# Antibody designs against a LysR substrate-binding domain

The target is a LysR substrate-binding domain-containing protein from Hyphomicrobiales.

Target sequence: MTAGLSRHRLVVEADAHPNLMLRLLEPFAIHDVQPTRIRLDGPADGRIDPANLGGMRAEIAFVASHALAERLWARIDVMVPVRTSHLVSSALSEAAA

Starting antibody Fv, numbered sequentially along each chain: VH: QVQLLESGGKLVKPGGSLRLSCAASGFDIGGHRMIWIRQAPGKGLEWISYIFRFEPSPIYADSLMGRFTISRDNAKNSLYLQMNSLRTEDTAVYYCARGTPEFTSDGVVLILFAHWGQGTLVTVSS VL: DIVMTQSPLSLPVTPGEPASISCRSSQSLNSSLELSLLEWYLQKPGQSPQLLIYLASKRGSGVPDRFSGSGSGTDFTLKISRVEAEDAGVYYCMQSYGKKSTFGGGTKVEIK

Predicted structure:
């Protein structure tokens, strides 16, 4: 419906792994999308429990077309450490425009 | 109008192979998550595989053990399910369904499966 | 895999009366966005399934308001306020929390 750019927030819940942050950002670099905000919350004490792997939550805010945002989402959603991921989209703020 | 039409279901012997097709009309199949679901006679629904938008690797139910391959041909606007090493437990009606991103009032974009085909029957019997 | 359990297995209903179907998951379906990733589908006799409810409580496009969903976490309910003859069929809950979606065993609603 909306033809142009929108604001997106990709919310990722994943097993904590040392290289996961880099892996999550790689698709954005490949598609020349500069995130406007990145928030990463890892395990509270930095430990990974082999019996119950510690969780990591990432939020990546960015501006893109809906089609590109869904492409980025699809690339991340299928990554092995990713348990779930959600795309949250909103129109660009008219007050900011 | 969005329509999905499965075809290719027939009687095959155990160990055989069969390719199912799902012809789509009213939309471009490459822009949507597409799935196959099956339903054994008198039983419930079982998700078996799906292919994502924009060519990430597809995923499969563990019960398939690598015997099935989902694929998409954008030029023919069709989804396929290649089934190999068929077993009697694969006897079912096979449905294809289209996943469509839907915007909620919360701004969350979800993939919803609101469009299903009519199904095609595969019978695997000696 | 997330196991989805429905009850009852069969539900005979008199037209015009309410109906209630229960669905329970083996683990919480709540996302970190506080959304319950639970859907309801209806398969009418001789037809393919159709979407009724998503996010546990939101009606799909064109779904009458006599259908309502509720619940969160592990326990969910679908209610039909006044059952009509065209509501007969098998109702399935499905979780969309995991990458591998799974369905409940189904509840057959029969019109008496």
């Amino acid at each position: 419906m909306t033809a142009g750019l929108s604001r997106h927030r990709l919310v990722v819940e994943a097993d904590a792994h040392p290289n996961l942050m880099l892996r999550l950002l790689e698709p954005f670099a490949i598609h020349d999308v500069q995130p406007t905000r990145i928030r990463l919350d890892g395990p509270a004490d930095g430990r990974i429990d082999p019996a119950n792997l510690g969780g990591m939550r990432a939020e990546i805010a960015f501006v893109a077309s809906h089609a590109l945002a869904e492409r980025l989402w699809a690339r991340i959603d299928v990554m092995v450490p990713v348990r779930t991921s959600h795309l949250v989209s909103s129109a660009l703020s008219e007050a900011a425009a | 109008q969005v329509q999905l039409l499965e075809s290719g279901g027939k009687l095959v012997k155990p160990g055989g192979s069969l390719r199912l097709s799902c012809a789509a009309s009213g939309f471009d199949i490459g822009g949507h998550r597409m799935i196959w679901i099956r339903q054994a006679p008198g039983k419930g629904l079982e998700w078996i595989s799906y292919i994502f938008r924009f060519e990430p690797s597809p995923i499969y139910a563990d019960s398939l053990m690598g015997r099935f391959t989902i694929s998409r041909d954008n030029a023919k606007n069709s989804l396929y399910l290649q089934m190999n090493s068929l077993r009697t437990e694969d006897t079912a009606v096979y449905y294809c369904a289209r996943g469509t991103p839907e915007f909620t009032s919360d701004g969350v974009v979800l993939i919803l499966f609101a469009h299903w085909g009519q199904g095609t029957l595969v019978t695997v019997s000696s | 895999d997330i196991v989805m359990t429905q009850s009852p297995l069969s539900l005979p209903v008199t037209p015009g009366e309410p109906a209630s179907i229960s669905c329970r998951s083996s683990q919480s379906l709540n996302s970190s966005l506080e959304l319950s990733l639970l859907e309801w589908y209806l398969q009418k006799p001789g037809q393919s399934p159709q979407l009724l409810i998503y996010l546990a409580s939101k009606r799909g496009s064109g779904v009458p308001d006599r259908f309502s969903g509720s619940g969160s976490g592990t326990d969910f309910t679908l209610k039909i306020s006044r059952v009509e003859a065209e509501d007969a069929g098998v109702y399935y809950c499905m979780q969309s929390y995991g990458k591998k979606s799974t369905f409940g065993g189904g509840t057959k609603v029969e019109i008496k």

All structures and binding outcomes here are computed predictions, not measurements.

## Design 1

Given tryptophan in place of heavy-chain Arg53, isoleucine for heavy-chain Val109, proline for light-chain Leu33 and glycine for light-chain Tyr97, the variant is expected to bind less well than the starting baseline. Neither antibody has a reliable pose, so contacts cannot explain the difference.

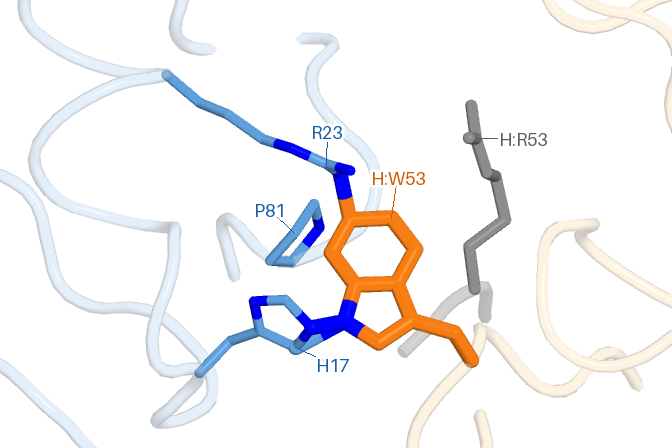
Heavy-chain Arg53 (old side chain, gray, overlaid on the new pose) and tryptophan (new, orange), with target His17, Arg23 and Pro81 (blue). Each close-up shows one of several predicted models, with close polar atoms joined by dashes; the description keeps to bonds found in a majority of the models.

## Design 2

Tyrosine in place of both heavy-chain Arg33 and Phe52 produces looser predicted binding than the baseline. The placement on the target remains uncertain, leaving no structural explanation.

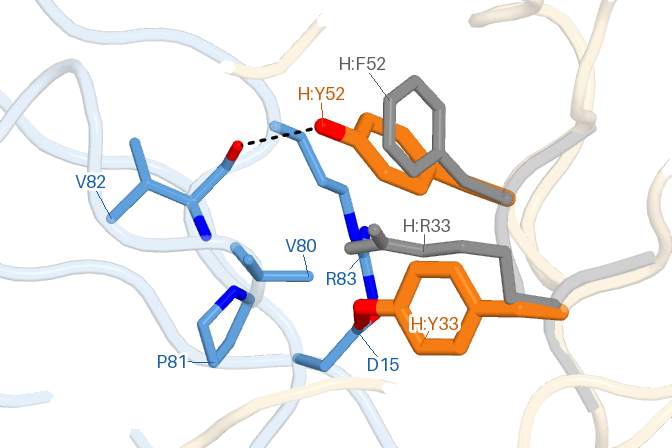
Tyrosines at heavy-chain 33 and 52, old binder overlaid, with target Asp15 and Val80 to Arg83.

## Design 3

Leucine replaces heavy-chain Phe54 and Gly107, and alanine replaces light-chain Ser31. The predicted outcome is a loss of affinity, again without a dependable pose to interpret.

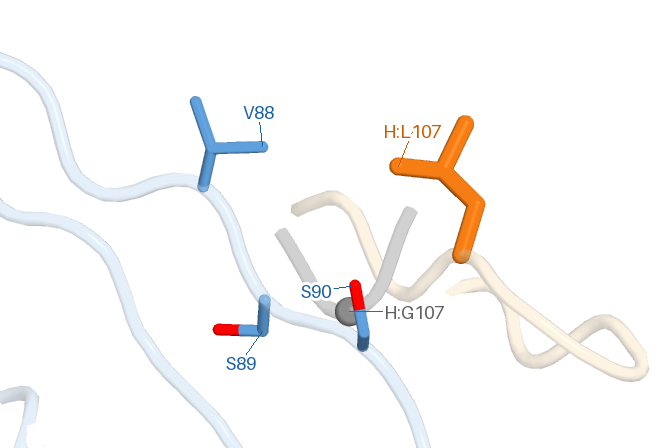
Leucine at heavy-chain 107, old binder overlaid, with target Val88, Ser89 and Ser90.

## Design 4

Given leucine in place of heavy-chain Ser57, histidine for heavy-chain Val109 and threonine for light-chain Ser31, the variant is expected to far surpass the baseline. A well-defined pose appears.

Heavy-chain His109, in CDR-H3, lies against target Trp73, Leu87 and Ser89, pairs backbones with Leu87 and hydrogen-bonds to Ser89. Histidine plausibly suits this spot because its ring can both pack and form polar bonds. Heavy-chain Leu57 covers target helix residues Ala74, Arg75 and Val78, while light-chain Thr31 meets target His86. No change can be credited alone, and all three enter the new baseline.

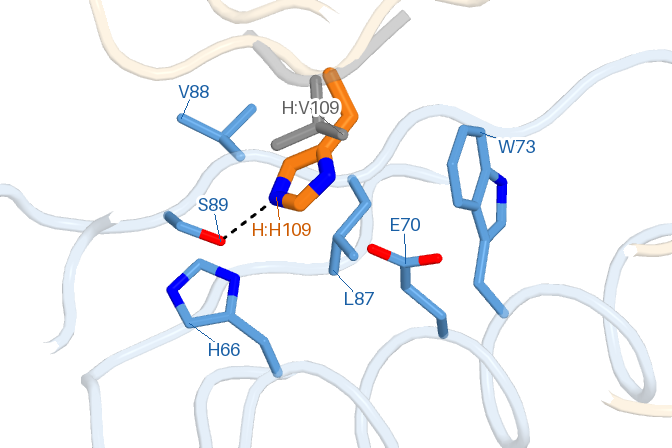
Histidine at heavy-chain 109, with target Trp73, Leu87 and Ser89.

## Design 5

In the light chain, tyrosine in place of Thr31, isoleucine for Leu33 and histidine for Tyr97 produce looser predicted binding than the baseline.

Light-chain Tyr31 adds contact with target Val88 and a hydrogen bond to the Leu87 backbone, but Ile33 loses leucine's faint contacts. Light-chain His97 trades a hydrogen bond to target Glu13 for a backbone-mediated one to His86. A salt bridge forms between heavy-chain Arg33 and target Asp77, while one between heavy-chain Glu55 and target Arg75 breaks. The losses apparently outweigh the gains.

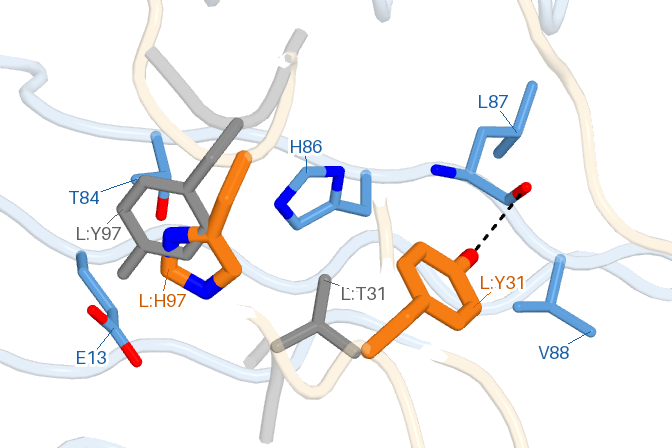
Light-chain Tyr31 and His97, with target Glu13, Thr84 and His86 to Val88.

## Design 6

Serine replaces heavy-chain Gly107, glycine replaces light-chain Ser32 and arginine replaces light-chain Tyr97. The predicted outcome is a large loss of affinity.

The pose becomes unreliable. In the baseline, heavy-chain Gly107 pairs backbones with target Ser89, light-chain Ser32 hydrogen-bonds to target Glu13 and Arg57, and light-chain Tyr97 bonds to Glu13. Disturbing any of these anchors could be responsible.

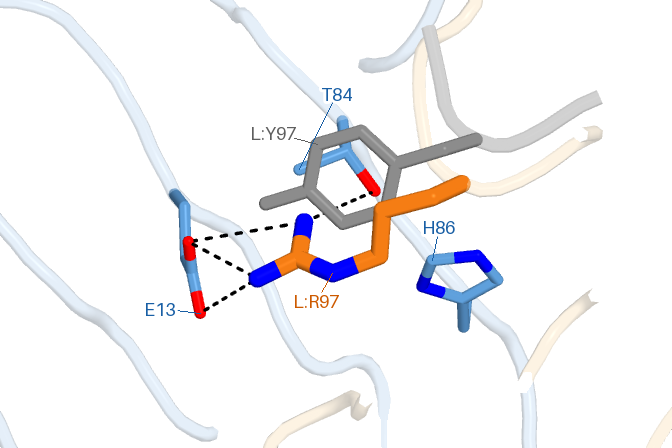
Arginine at light-chain 97, with target Glu13, Thr84 and His86.

## Design 7

Given tyrosine in place of heavy-chain Arg53, arginine for heavy-chain His109 and lysine for light-chain Ser32, the variant is expected to fall far short of the baseline.

No clear pose survives. Tyrosine cannot reproduce the salt bridge from heavy-chain Arg53 to target Glu70, arginine lacks histidine's compact ring, and lysine would bring positive charge near target Arg57. Each is a plausible cause.

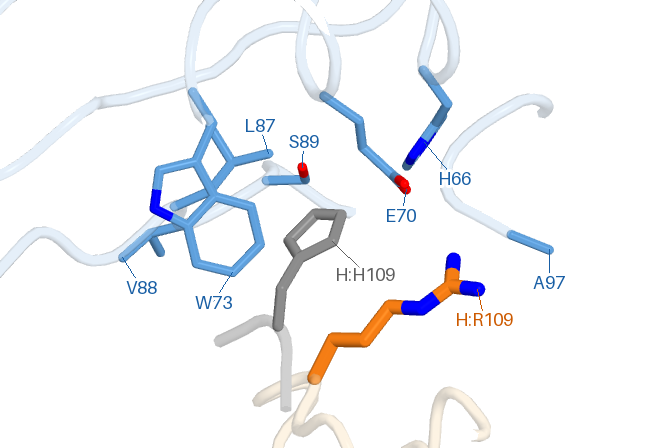
Arginine at heavy-chain 109, overlaid on the earlier pose, with target Trp73, Leu87 and Ser89.

## Design 8

In the light chain, arginine in place of Leu33, isoleucine for Tyr97 and asparagine for Gly98 produce much looser predicted binding, with no trustworthy pose.

Light-chain Leu33 and Gly98 only graze the target in the baseline, at Arg9 and Val88 and at Arg83 respectively. The new arginine may repel target Arg9, and isoleucine cannot supply tyrosine's hydrogen bond to target Glu13.

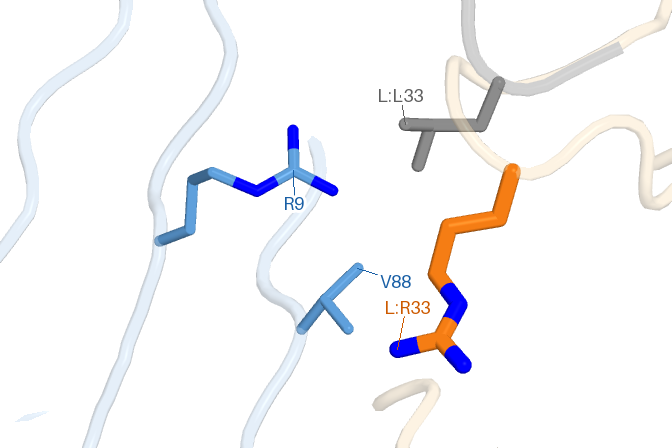
Arginine at light-chain 33, with target Arg9 and Val88.

## Design 9

Isoleucine replaces heavy-chain Pro101 and aspartate replaces light-chain Ser101. The predicted outcome is essentially unchanged affinity, and the baseline stays.

Neither original residue holds the target. The isoleucine only brushes target Glu70 and Trp73, and the aspartate makes no lasting contact. Gains elsewhere, including a salt bridge to target Asp77, may offset the loss of one to Arg75.

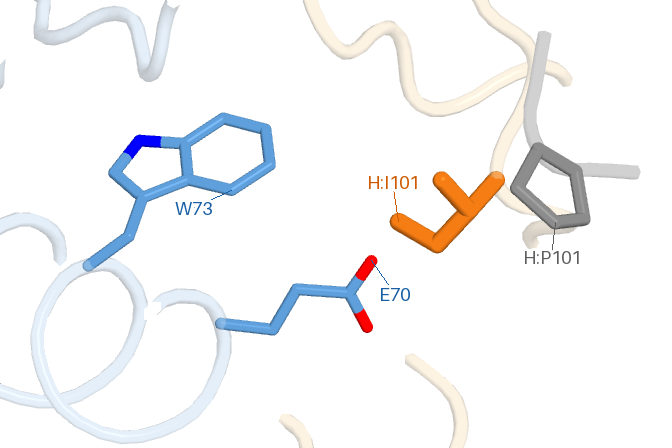
Isoleucine at heavy-chain 101, with target Glu70 and Trp73.

## Design 10

Given proline in place of heavy-chain Phe54, arginine for heavy-chain Gly107 and asparagine for light-chain Leu37, the variant is expected to bind far less well than the baseline.

The pose is again uncertain. The changes remove a ring resting on target Ala67, Glu70 and Arg71 and a leucine touching target His86. All three substitutions tried at heavy-chain Gly107 accompany an undefined pose, suggesting that pairing with target Ser89 favors glycine, although none is tested alone.

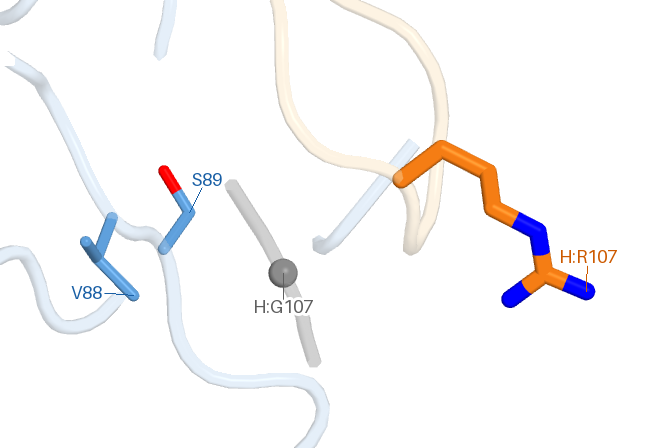
Arginine at heavy-chain 107, overlaid on the earlier pose, with target Val88 and Ser89.

## Design 11

In the heavy chain, histidine in place of Phe52 and valine for Pro101 produce tighter predicted binding than the baseline.

Heavy-chain His52 keeps phenylalanine's packing on target Ala74 and Val78 and hydrogen-bonds to Asp77, which phenylalanine could only rest against. Heavy-chain Val101 reaches target Glu70, where proline had no steady contact, and heavy-chain Ile111 gains packing on target Trp73. A closer fit along the helix may explain the gain. Both changes are carried forward.

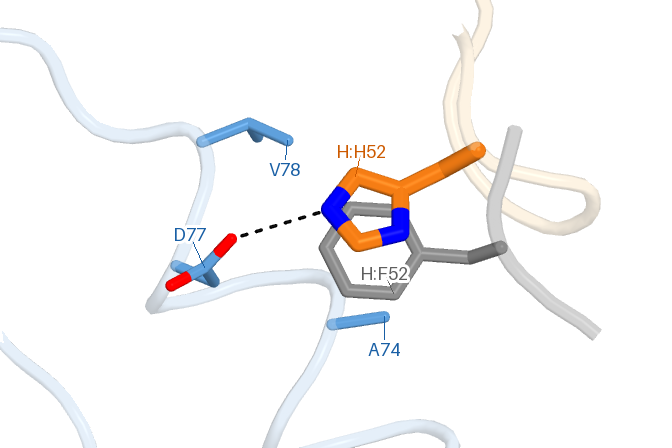
Histidine at heavy-chain 52, with target Ala74, Asp77 and Val78.

## Design 12

In the heavy chain, lysine replaces Arg33, tryptophan replaces Leu57 and valine replaces Leu110. The predicted outcome is a gain of affinity, making this the baseline.

Heavy-chain Trp57 packs on target Val78, which leucine by now only skims, and Val110 newly grazes target Trp73. Light-chain Thr31 and Ser32 gain hydrogen bonds to target His86 and Glu13. Heavy-chain Lys33 gives up arginine's salt bridge to target Asp77, so that bridge appears dispensable.

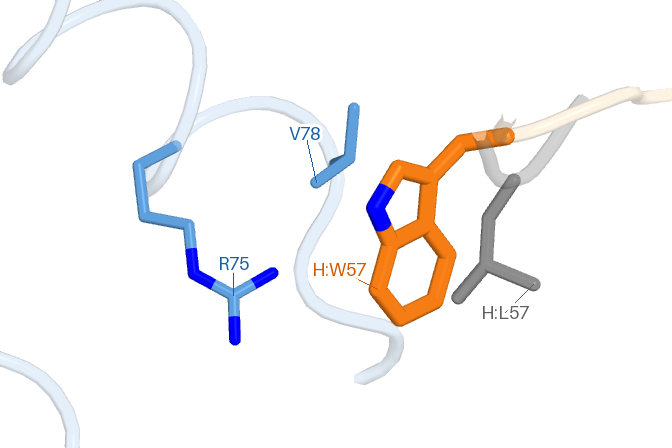
Tryptophan at heavy-chain 57, with target Arg75 and Val78.

## Design 13

Given serine in place of heavy-chain Gly31, leucine for heavy-chain Trp57, valine for light-chain Asn30 and tyrosine for light-chain Ser101, the variant is expected to surpass the baseline. All four changes are kept.

The restored leucine packs on target Val78 as tryptophan did, so a large ring seems unnecessary. The other three positions make no steady contact before or after, and heavy-chain His52 loses touch with target Ala74. The contacts do not explain this improvement.

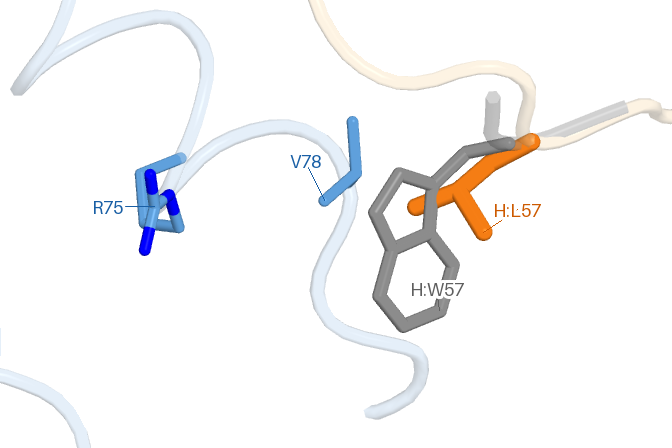
Leucine replacing tryptophan at heavy-chain 57, with target Arg75 and Val78.

## Design 14

In the heavy chain, leucine in place of Arg53, tyrosine for both Phe54 and Val101, and glutamine for His109 produce much looser predicted binding than the baseline.

Heavy-chain Leu53 still touches target Glu70 but cannot form a salt bridge, and Tyr101 touches Glu70 only lightly. Heavy-chain Tyr54 shifts from target Ala74 toward Glu70. Heavy-chain Gln109 keeps the backbone pairing with target Leu87 but exchanges the Ser89 hydrogen bond for one to His66. The lost charge pair is a likely contributor.

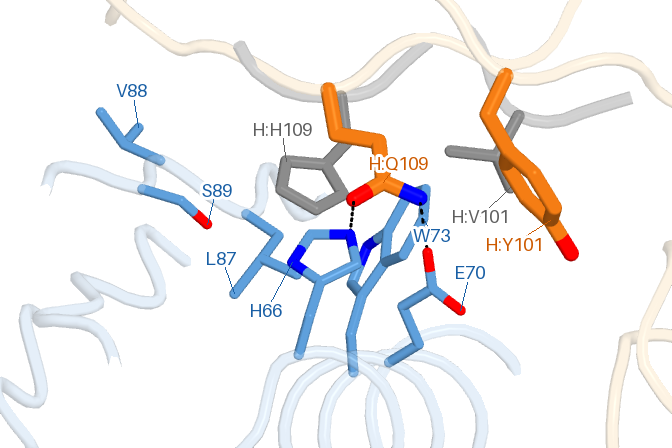
Heavy-chain Gln109 and Tyr101, with target His66, Glu70, Trp73, Leu87 and Ser89.

## Design 15

Tryptophan replaces heavy-chain His52, threonine replaces heavy-chain Phe103 and glutamine replaces light-chain Thr31. The predicted outcome is a loss of affinity.

The tryptophan spreads over target Trp73, Ala74 and Asp77 and hydrogen-bonds to Asp77. However, heavy-chain Arg53 loses its packing on Trp73 and Ala74, perhaps displaced by its larger neighbor. Heavy-chain Thr103 no longer reaches target His66, and light-chain Gln31 loses threonine's contact with target Thr84 and hydrogen bond to His86.

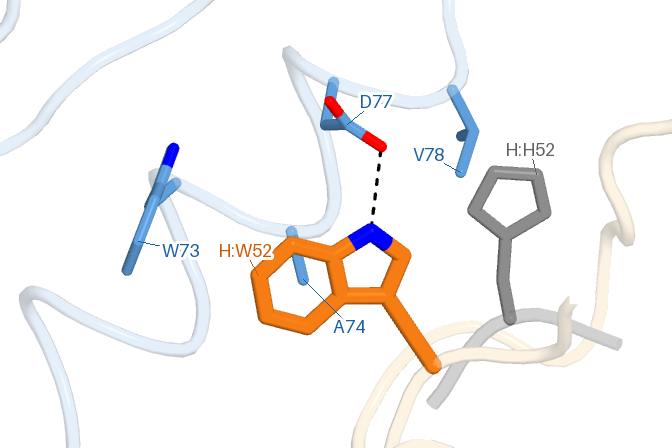
Tryptophan at heavy-chain 52, with target Trp73, Ala74, Asp77 and Val78.

## Design 16

Given glycine in place of Arg53, tyrosine for Phe103 and leucine for Ile111, all in the heavy chain, the variant is expected to fall short of the baseline.

The tyrosine adds hydrogen bonds to target His66 and Glu70. These apparently cannot compensate for glycine abandoning the Glu70 salt bridge and for both glycine and leucine losing contact with target Trp73.

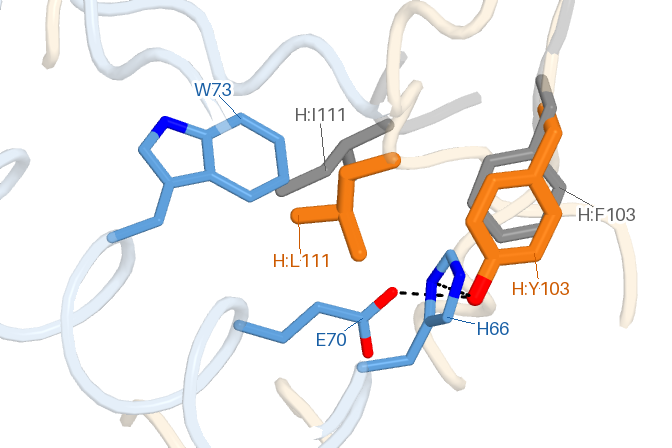
Heavy-chain Tyr103 and Leu111, with target His66, Glu70 and Trp73.

## Design 17

Tryptophan in place of heavy-chain Phe103 and aspartate for both light-chain Ser32 and Lys99 produce much looser predicted binding than the baseline.

Light-chain Asp32 forms a salt bridge with target Arg57 but sits near the like-charged Glu13, whereas neutral serine bonds to both. Light-chain Asp99 loses lysine's hydrogen bonds to the backbone of target Asp77 and Val82. Heavy-chain Trp103 bonds to target Glu70, while the Arg53 bridge to that residue disappears. Poorer charge matching probably contributes.

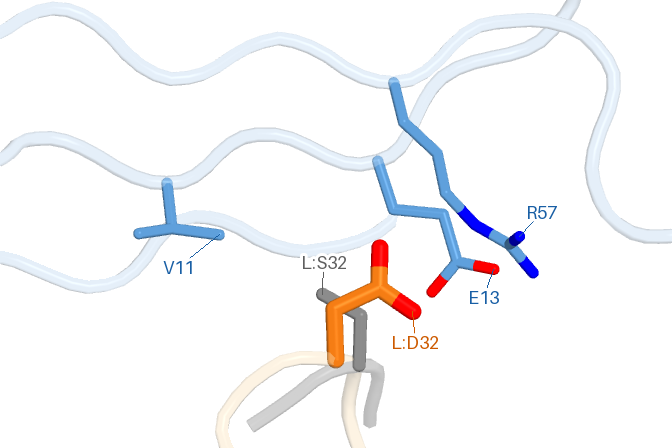
Aspartate at light-chain 32, with target Val11, Glu13 and Arg57.

## Design 18

Isoleucine replaces heavy-chain Phe54, tyrosine replaces heavy-chain Phe103 and asparagine replaces light-chain Leu33. The predicted outcome is a large loss of affinity.

The isoleucine keeps contact with target Arg71 and Ala74, and the tyrosine adds a hydrogen bond to the target Ser89 backbone. Light-chain Asn33 retains target Val11 but loses His86. Heavy-chain Arg53, though unchanged, loses its Glu70 salt bridge and helix packing, which may account for much of the decline.

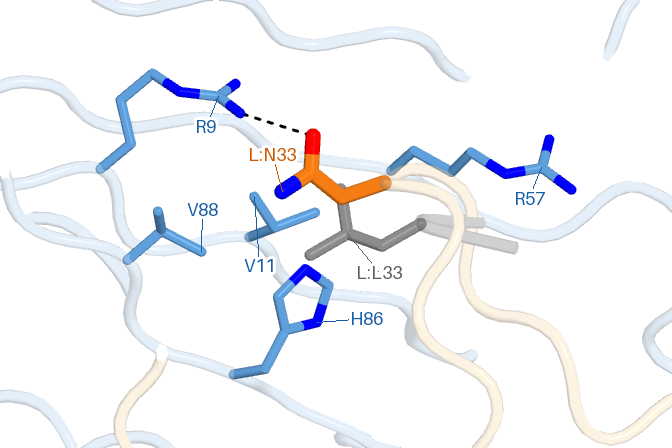
Asparagine at light-chain 33, with target Val11, His86 and Val88.

## Final design and target preferences

Design 13 is the best overall and is predicted to bind far better than the starting antibody. It accumulates the changes from designs 4, 11, 12 and 13.

Final sequence: VH: QVQLLESGGKLVKPGGSLRLSCAASGFDIGSHKMIWIRQAPGKGLEWISYIHRFEPLPIYADSLMGRFTISRDNAKNSLYLQMNSLRTEDTAVYYCARGTVEFTSDGVHVILFAHWGQGTLVTVSS VL: DIVMTQSPLSLPVTPGEPASISCRSSQSLVTSLELSLLEWYLQKPGQSPQLLIYLASKRGSGVPDRFSGSGSGTDFTLKISRVEAEDAGVYYCMQSYGKKYTFGGGTKVEIK

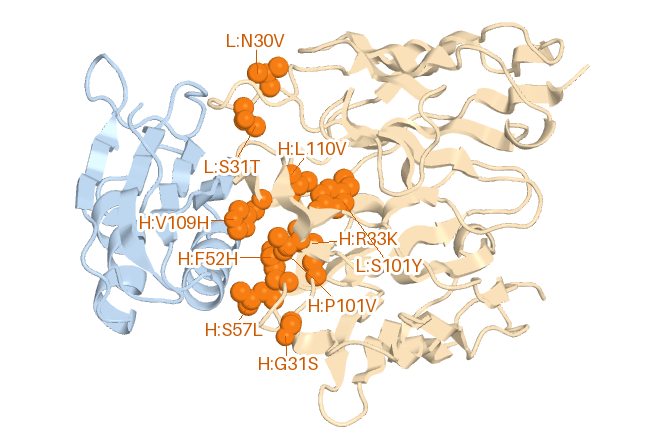
The final complex, with the target pale blue, the binder pale orange and side chains differing from the start as orange spheres.

Because changes always come in groups, preferences at single positions are inferences. On the target helix, the predictions favor heavy-chain Arg53 and Glu55 as charge partners for target Glu70 and Arg75. Around them, they favor heavy-chain Phe54 on target Arg71 and Ala74, Phe103 on target His66, Val101 on target Glu70 and Ile111 on target Trp73. Moderately sized heavy-chain His52 and Leu57 cover target Val78.

Along the target strand, the predictions favor backbone pairing from heavy-chain Gly107 and His109 to target Ser89 and Leu87, with heavy-chain Val108 on target Val88. In the light chain, they favor small, neutral hydroxyl side chains: Thr31 at target His86, and Ser32 between target Glu13 and Arg57. Light-chain Leu33 and Leu35 pack on target His86, Tyr97 rests on target Thr84, and Lys99 bonds to the target backbone at Asp77 and Val82.

The predictions disfavor a side chain at heavy-chain 107, a charge at light-chain 32, and new hydrogen bonds gained while the salt bridge from heavy-chain Arg53 to target Glu70 is lost.